# Side-chain edits in an antibody Fv against an archaeal dITP/XTP pyrophosphatase

The target was an archaeal dITP/XTP pyrophosphatase.

Target sequence: MSHANYGKSLIFVTGNPGKAWEVALLLRPFGIGIIPKKLDLIEIQSDNLEEIVRHKAQQAAKILKQPLVVEDSGLFIRALKGFPGPFSSYVLRTIGCSGILKLMEGVHDRAAEFRAVVAFIDPQLHDPVLFHGCVSGQIALQEGARIAGFGFDPIFIPEGFTKPFSEMSTEEKNRVSHRARAFTAFAQWFLQRRTT

Starting Fv, numbered sequentially along each chain: VH: QVQLQQSGPELVKPGASVKISCKASGYTFTDSFISWVKQRPGEGPEWIGRIYPKLDVVSSTGKFKDKATLTADKSSNTAYIHLSSLTSEDSAVYFCARMGLTIGMDYWGQGTTLTVSS VL: DIQMTQSPASLSASVGEAVTITCRLSENVIDFLAWYQQKQGKSPQLLVYRASKLAEGVPSRFSGSGSGTQFSLKINSLQPEDFGTYYCQHDLSVPATFGGGTKLEIK

Modelled complex:
């Protein structure tokens, strides 16, 4: 089904340039352009990504008073009982990839999962609409090369691959990532609303 | 080698319609966009829109909403622009170009001159 | 629509000189900014993509820089074949607009 987008781009509230770049590329095939906006939002502390992203969306909507999307994501390591999870940004800034690898020294069970939640909010809708994505994989034994990607990408090897996200092109990563899956679900839902 | 071959020049009367073709070769047609650009004499290029053939998704400027329809035929590796209700304002050269996901318009067709005259 | 201001509109320079063309945008486009050269009567040709990456076959005297809302194209040691019109274009959002152009004339 042909789907035309006439001169309006979607606001993506993020302060993370890596996310903005990945999402921009991801949404292009769906005809959805983005405009990244950085806002100084209060980010609540919760072990629930949905709660965090709902709050972020509602706060951003009060400021911008326009339709927008936000995203929150995290790395969930099974042997660490989900740590760092929703606190991935804080853990990245403090102990980084090398800190996670030190915690994983001698750990046999290296299973991990990236999870993302996308919230779309239109001031006329009142409540955000949520979209989820995840990708399973393993924590690497050492950091990979930082060819692309960001965050914990150097230590996460997605299922079905022998290299971490950081050694994949953006096209390769966008075929399998948690963020790609969440935003693809959003894009498909969003396009259906616009064709009627 | 990548090539985009456009259909030949068109001379049409006001109120008519025209369909310009852009046949692609030398790459996987569905892996890239085909963009369309209008350029009137003495003016800069004007982006009309693009199509992603794999998903049949079109993005275009609102100015062209009732003027231009972009389509693609995956079986013939050909993109089309259909221009309707032609006026003298539509007289221009129309280019197609390939655009990658991270690369700009790196291969261009030769252009198709459209002349609308009474 | 993202507004684009390309400057200067025209420029004259001698062979061997360096010139810089700028493009300012109303919104952040990350690095989704390209530069094109167009000779009279010809299709535009890609020079730079993603703000700073040279397209295949483009001489190293061309360089692009910038991010976000301000970008530049520099041509070192101008050659006679560099005469023409230069355009920036963003392609982050719809519509993917072109700048107004810079006509470069070689003295």
């Amino acid at each position: 089904m042909s789907h035309a987008n006439y001169g309006k781009s979607l606001i993506f509230v993020t302060g993370n340039p890596g996310k903005a770049w990945e999402v921009a590329l991801l949404l292009r095939p769906f005809g959805i352009g983005i405009i990244p906006k950085k806002l100084d939002l209060i980010e609540i502390q919760s072990d629930n990504l949905e709660e965090i992203v709902r709050h972020k969306a509602q706060q951003a909507a009060k400021i911008l008073k326009q339709p927008l999307v936000v995203e929150d994501s995290g790395l969930f390591i099974r042997a660490l009982k989900g740590f760092p999870g929703p606190f991935s940004s804080y853990v990245l800034r403090t102990i980084g990839c090398s800190g996670i690898l030190k915690l994983m020294e001698g750990v046999h069970d290296r299973a991990a999962e990236f999870r993302a939640v996308v919230a779309f909010i239109d001031p006329q809708l009142h409540d955000p609409v949520l979209f989820h994505g995840c990708v399973s994989g393993q924590i690497a034994l050492q950091e990979g090369a930082r060819i692309a990607g960001f965050g914990f990408d150097p230590i996460f090897i997605p299922e079905g691959f022998t290299k971490p996200f950081s050694e994949m092109s953006t096209e390769e990563k966008n075929r399998v990532s948690h963020r790609a899956r969440a935003f693809t679900a959003f894009a498909q839902w969003f396009l259906q609303r616009r064709t009627t | 080698q990548v090539q985009l071959q456009q259909s030949g020049p068109e001379l049409v009367k006001p109120g008519a319609s025209v369909k310009i073709s852009c046949k692609a070769s030398g790459y996987t047609f569905t892996d890239s966009f085909i963009s369309w650009v209008k350029q009137r004499p003495g003016e800069g290029p004007e982006w009309i829109g693009r199509i992603y053939p794999k998903l049949d998704v079109v993005s275009s400027t609102g100015k062209f909403k009732d003027k231009a329809t972009l389509t693609a035929d995956k079986s013939s590796n050909t993109a089309y622009i259909h221009l309707s209700s032609l006026t003298s304002e539509d007289s221009a050269v129309y280019f197609c170009a390939r655009m990658g996901l991270t690369i700009g318009m790196d291969y261009w067709g030769q252009g198709t001159t459209l002349t609308v005259s009474s | 629509d993202i507004q684009m201001t390309q400057s200067p509109a025209s420029l004259s320079a001698s062979v061997g000189e360096a010139v810089t063309i700028t493009c300012r945008l109303s919104e952040n486009v990350i690095d989704f900014l390209a530069w094109y050269q167009q000779k009279q009567g010809k299709s535009p040709q890609l020079l730079v993509y993603r703000a700073s990456k040279l397209a295949e076959g483009v001489p190293s005297r061309f360089s692009g820089s910038g991010s976000g809302t301000q970008f530049s194209l520099k041509i070192n040691s101008l050659q006679p074949e560099d005469f023409g019109t230069y355009y920036c274009q963003h392609d982050l959002s719809v519509p993917a607009t072109f700048g107004g152009g810079t006509k470069l004339e070689i003295k």

All structures and binding outcomes here were predicted by computer, and none was measured.

## Step 1. VL R50K + L92I

VL R50K + L92I, placed in the starting design, seemed inconsequential for predicted binding, and that design remained the baseline. In CDR-L2, lysine lay against target W21 as arginine had, offering the indole ring another long, positively charged side chain. In CDR-L3, VL L92 had touched I34 and P36 on a target strand, whereas isoleucine kept only P36. Together, these conservative replacements appeared to preserve enough of the fit.

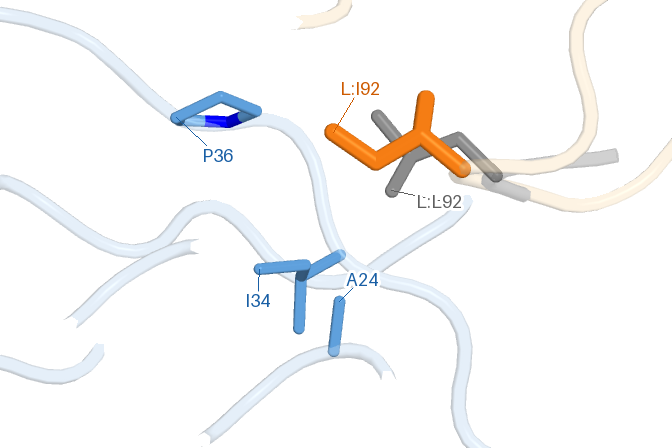
VL L92I near target A24, I34 and P36, with the old side chain gray, the new one orange and target residues blue. Here and below, any dashes link polar atoms that lie close in one sampled model; only those that persist from model to model count as bonds in the text.

## Step 2. VH R50K + Y52L

With VH R50K + Y52L in place, the baseline was the better predicted binder, so it was retained. Both positions belong to CDR-H2. Lysine, like arginine, put a positive charge close to target R28, and leucine took over the tyrosine's contact with target P29.

The surrounding loop lost packing: VH L55 with target P29, VH V57 with target F30, and VH V58 with target A4. A flat aromatic ring may have supported this arrangement better than a branched chain, although the step did not separate the edits.

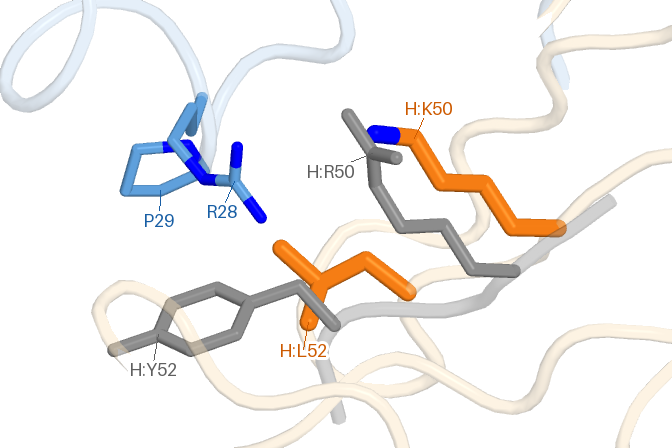
VH Y52L and R50K beside target R28 and P29.

## Step 3. VH F33Y

On VH F33Y alone, predicted binding went down, and the edit was discarded. The CDR-H1 phenylalanine had rested against both R28 and P29 of a target helix, but tyrosine reached only R28. VH L55 also lost target F30, and VH D56 its packing with target S2. A hydroxyl needs room and, if buried, a hydrogen-bond partner, and this site may have offered neither.

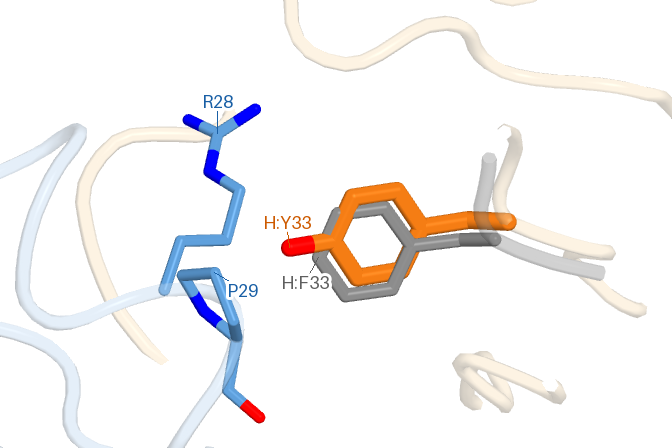
VH F33Y beside target R28 and P29.

## Step 4. VL V94I

Versus the baseline, VL V94I was predicted to bind better, and it became the new baseline. This CDR-L3 position kept its backbone hydrogen bond to target S9, while the longer side chain gained contact with target G33. Glycine leaves the main chain exposed, so isoleucine's extra carbon plausibly filled space that valine could not reach. The gain came even though VL I30 lost contact with target P36, and VL P95 with target G7.

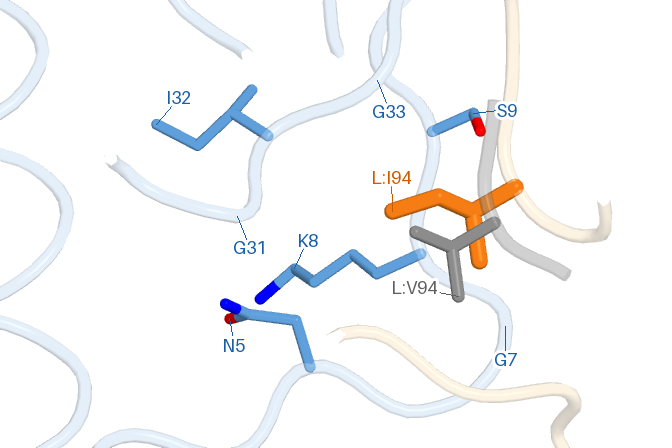
VL V94I among target N5, G7, K8, S9 and G31 to G33.

## Step 5. VH D56N

VH D56N appeared to make little difference to predicted binding and was not adopted. In CDR-H2, aspartate had formed a hydrogen bond with the backbone of S2, near the target's N-terminus. Asparagine lost that bond but still lay against target S2 and kept a main-chain hydrogen bond with target H3. Neither the charge nor the lost bond seemed to contribute much.

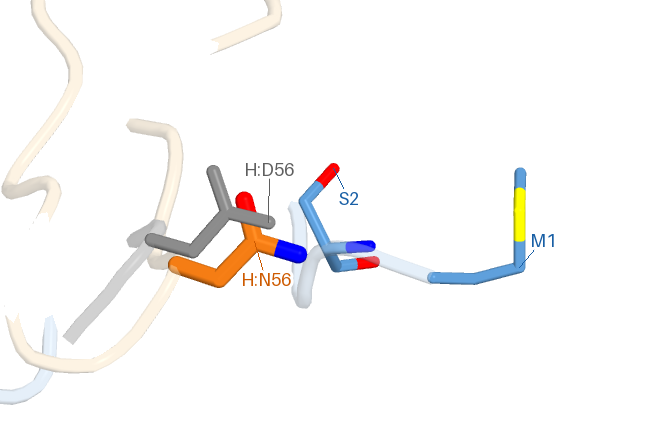
VH D56N near target M1 and S2.

## Step 6. VL L92E + I94Q

Once VL L92E + I94Q went in, the baseline was by far the better predicted binder, and it stood. Glutamate exchanged leucine's packing on target P36 for a hydrogen bond to the backbone of target I34. Glutamine touched target S9 but lost the backbone hydrogen bond to it, along with the contact with target G33.

Farther away, VH V58 and VH S60 lost main-chain hydrogen bonds to target H3 and N5, respectively. The new polar bond probably could not repay the disturbed packing and backbone pairing.

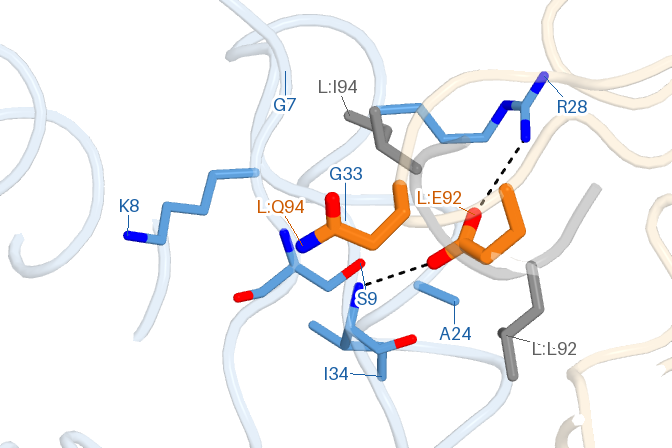
VL I94Q and L92E among target G7 to S9, A24, R28, G33 and I34.

## Step 7. VL L92V + I94D

For VL L92V + I94D, predicted binding fell steeply, and the baseline was unchanged. The shorter valine lost target P36 and only grazed target I34. Aspartate gave up the backbone bond to target S9 and sat at the margin of target S9 and G31. VH D56 and VH V58 also lost hydrogen bonds to the target's N-terminal segment.

New packing by VL I30 and VL S93 did not compensate. As in step 6, a polar residue at VL 94 accompanied a large loss, but VL 92 had again changed with it.

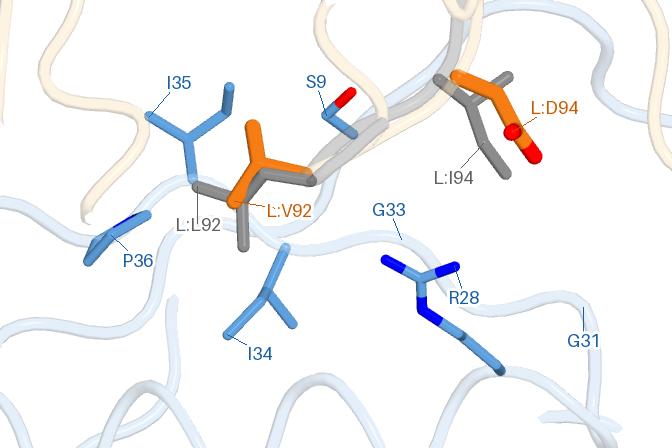
VL I94D and L92V near target S9, R28, G31 and G33 to P36.

## Step 8. VL F32W + S93A

Compared with the baseline, VL F32W + S93A bound better in the model, and both edits were carried forward. In CDR-L1, tryptophan covered the same helical face as phenylalanine: target W21, A24, L25 and R28. Alanine, like serine, merely brushed target S9 and G33 to I35, and VH M99 lost contact with target R28.

The contacts did not explain the gain. A broader ring might have covered the helix more fully, or removing the hydroxyl might have lowered the cost of shedding water.

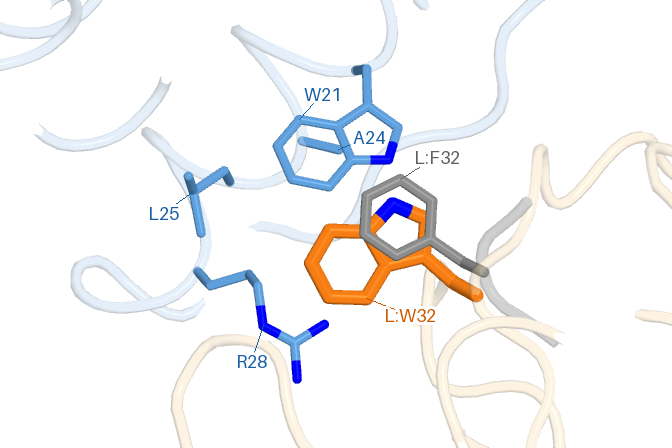
VL F32W against target W21, A24, L25 and R28.

## Step 9. VH R50K + Y52F

VH R50K + Y52F seemed neutral for predicted binding, so the baseline was kept. Lysine again left like charges close together at target R28, and phenylalanine preserved the contact with target P29.

Step 2 had paired the same lysine with leucine and lost ground. Although the baseline had since changed, the comparison suggested that the ring at VH 52 mattered and its hydroxyl did not. Aromatic faces commonly stack well against proline.

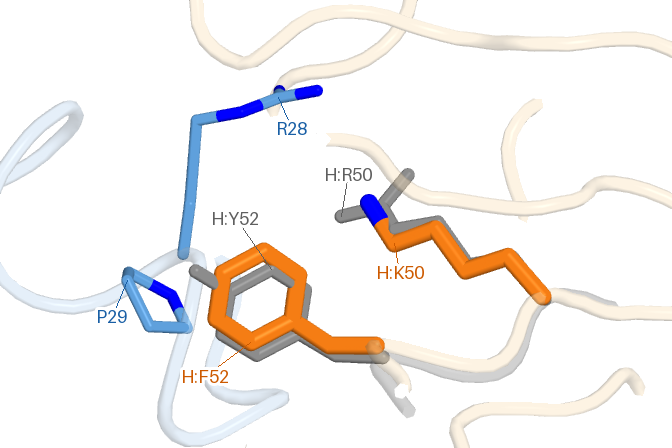
VH Y52F and R50K beside target R28 and P29.

## Step 10. VH D56N

When VH D56N was made in the current baseline, the two designs were about matched in predicted binding, and aspartate stayed. This time asparagine lost the hydrogen bonds to target S2 and H3 and the packing on S2, keeping only glancing contact with target M1 and H3. That so much could go at no evident cost again pointed to a peripheral position.

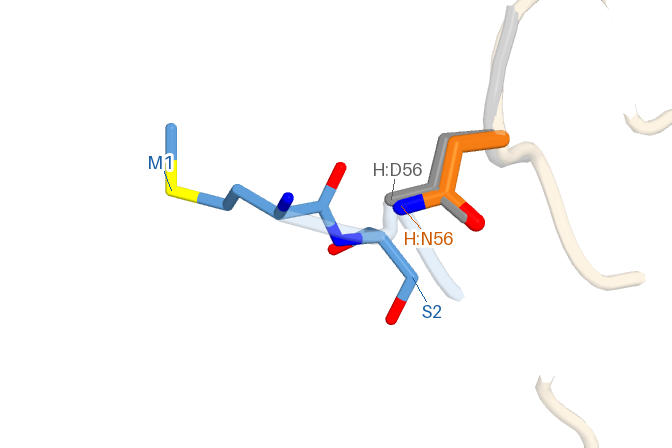
VH D56N near target M1 and S2.

## Step 11. VH R50D + VL I30L

With VH R50D + VL I30L, predicted binding went up, and the pair entered the baseline. Aspartate replaced the like-charge encounter at target R28 with a salt bridge. Leucine, in CDR-L1, touched target A20, W21 and P36 just as isoleucine had.

The surroundings of target R28 reorganized. VH S59 gained a hydrogen bond to it, and VH L101 packed against it and target L25. Meanwhile, VH L101 and VL D91 lost their backbone bonds to that arginine, and VL W32 no longer touched it. Charge complementarity was the likeliest explanation for the gain, but neither edit was tested alone.

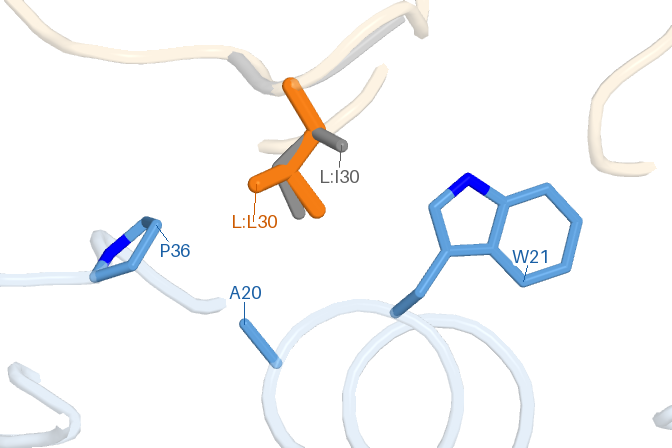
VL I30L against target A20, W21 and P36.

## Step 12. VH T102M + VL A93Y

Against the baseline, VH T102M + VL A93Y was predicted to bind far worse and was dropped. The CDR-H3 threonine had lain against target W21, and the alanine had skirted target S9 and G33 to I35. The variant could not be placed reliably on the target, so its contacts were unknown. Both edits added bulk, and crowding at either site was a possible cause.

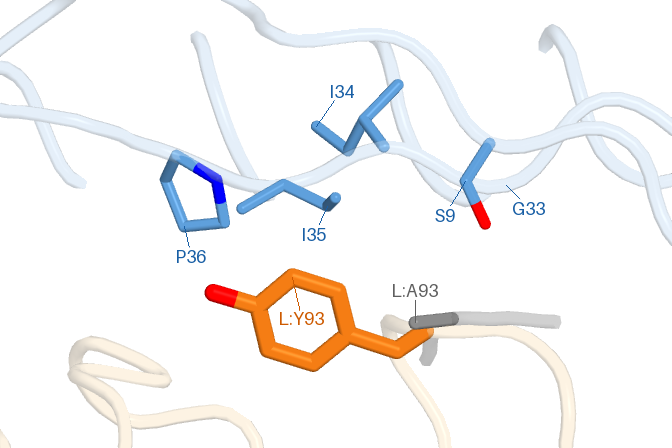
VL A93Y near target S9 and G33 to P36.

## Step 13. VH L55S + D56H

VH L55S + D56H appeared to have little effect on predicted binding and was not kept. Serine only skimmed target P29, where leucine had packed. Aspartate was by now barely in reach of target S2 and H3, and histidine found no consistent partner. This part of CDR-H2 seemed to carry little of the interface.

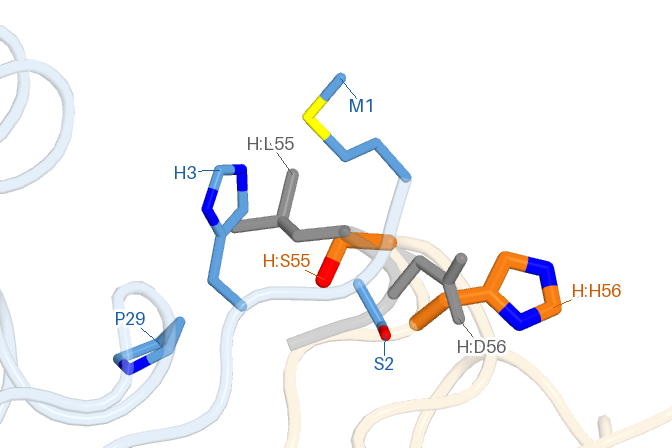
VH D56H and L55S near target M1 to H3 and P29.

## Step 14. VH F33P + V57Y

After VH F33P + V57Y, the baseline remained the far better predicted binder and was retained. Proline made no lasting target contact where phenylalanine had covered target R28 and P29. In CDR-H2, tyrosine left valine's partner, target F30, to touch target H3, N5, G31 and L191 and form a hydrogen bond with N5.

VL D91 gained a salt bridge to target R28, while VH S59 lost its bond to that residue and VH L55 lost target P29. The new contacts did not rescue the design. Losing the VH F33 ring was a plausible cause, given that position's sensitivity in step 3, but the tyrosine could also have shifted the fit.

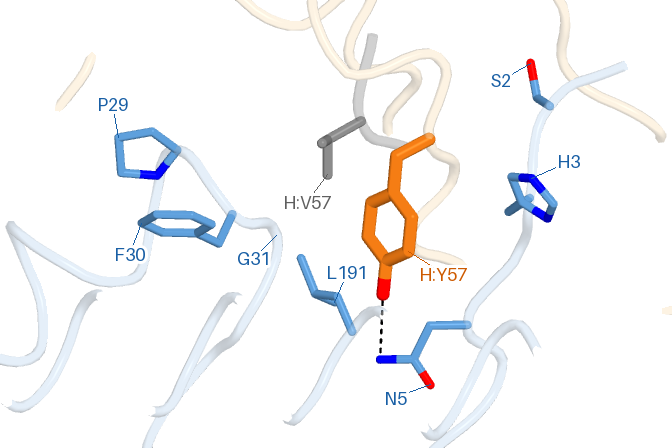
VH V57Y among target S2, H3, N5, P29 to G31 and L191.

## Step 15. VH L55D + VL I94E

On VH L55D + VL I94E, predicted binding dropped sharply, and the baseline stood. Leucine had touched target P29. Isoleucine had made its backbone bond to target S9 and by now nestled against target R28, G31, I32 and G33. No dependable binding geometry emerged for the variant.

Step 13 had tolerated the loss of VH L55, so suspicion fell on burying a charge at VL 94, in line with steps 6 and 7. Aspartate at VH 55 might nevertheless have carried a cost that serine did not.

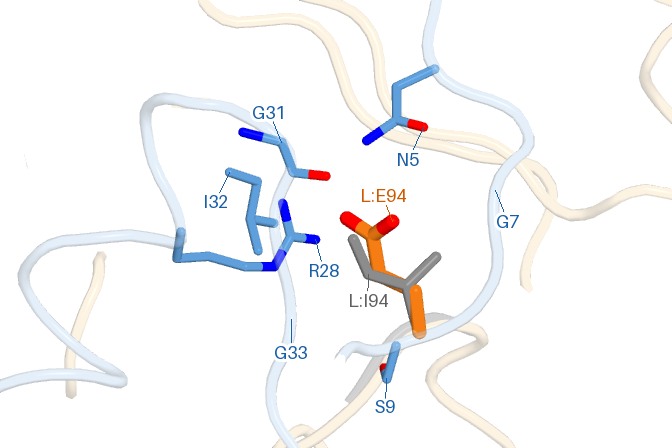
VL I94E, laid onto the baseline's pose, among target N5, G7, S9, R28 and G31 to G33.

## Step 16. VL R50Y

Relative to the baseline, VL R50Y bound far worse in the model and was rejected. Tyrosine still touched target W21, but CDR-H3 rearranged. VH L101 lost target L25 and R28, and VH T102 moved from target W21 to L25 and E171.

Lysine had been tolerated here in step 1, which suggested that a flexible, cationic side chain suited the target's indole, perhaps through a cation–π interaction. A rigid, neutral ring may have disturbed the neighboring packing.

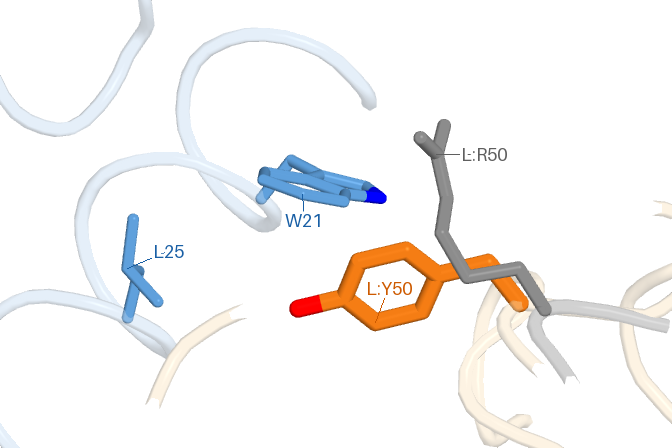
VL R50Y beside target W21 and L25.

## The resulting design

The best design was the baseline set in step 11, carrying VH R50D and VL I30L + F32W + S93A + V94I. It was predicted to bind far better than the starting Fv, with a confidently modelled interface.

Final Fv: VH: QVQLQQSGPELVKPGASVKISCKASGYTFTDSFISWVKQRPGEGPEWIGDIYPKLDVVSSTGKFKDKATLTADKSSNTAYIHLSSLTSEDSAVYFCARMGLTIGMDYWGQGTTLTVSS VL: DIQMTQSPASLSASVGEAVTITCRLSENVLDWLAWYQQKQGKSPQLLVYRASKLAEGVPSRFSGSGSGTQFSLKINSLQPEDFGTYYCQHDLAIPATFGGGTKLEIK

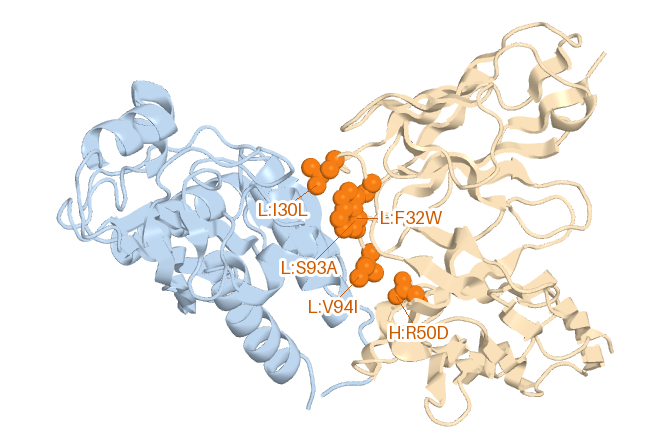
The whole final complex, with the target pale blue, the binder pale orange and side chains that differ from the start as orange spheres.

## What this target wants from a binder

The predictions centered on the target's helical stretch from A20 to F30. Around target R28 and P29, they favored an acidic residue at VH 50, phenylalanine at VH 33 and an aromatic ring at VH 52, with VH S59 and VH L101 completing the site. Around target W21, they favored a long, basic side chain at VL 50. The best design also covered this face with VL L30 and VL W32, each introduced alongside another edit.

Beside target G31 to G33, the predictions favored isoleucine at VL 94, the only gain traced to a single edit. Leucine or isoleucine served at VL 92, next to a small residue at VL 93. VH V58 and VH S60 paired through their backbones with the target's N-terminal segment, whereas VH 55 and VH 56 allowed some variation.

The predictions argued most directly against tyrosine at VH 33 or VL 50. On the evidence of paired edits, they also disfavored polar or acidic residues at VL 94, added bulk at VL 93 together with VH 102, and proline at VH 33 together with tyrosine at VH 57.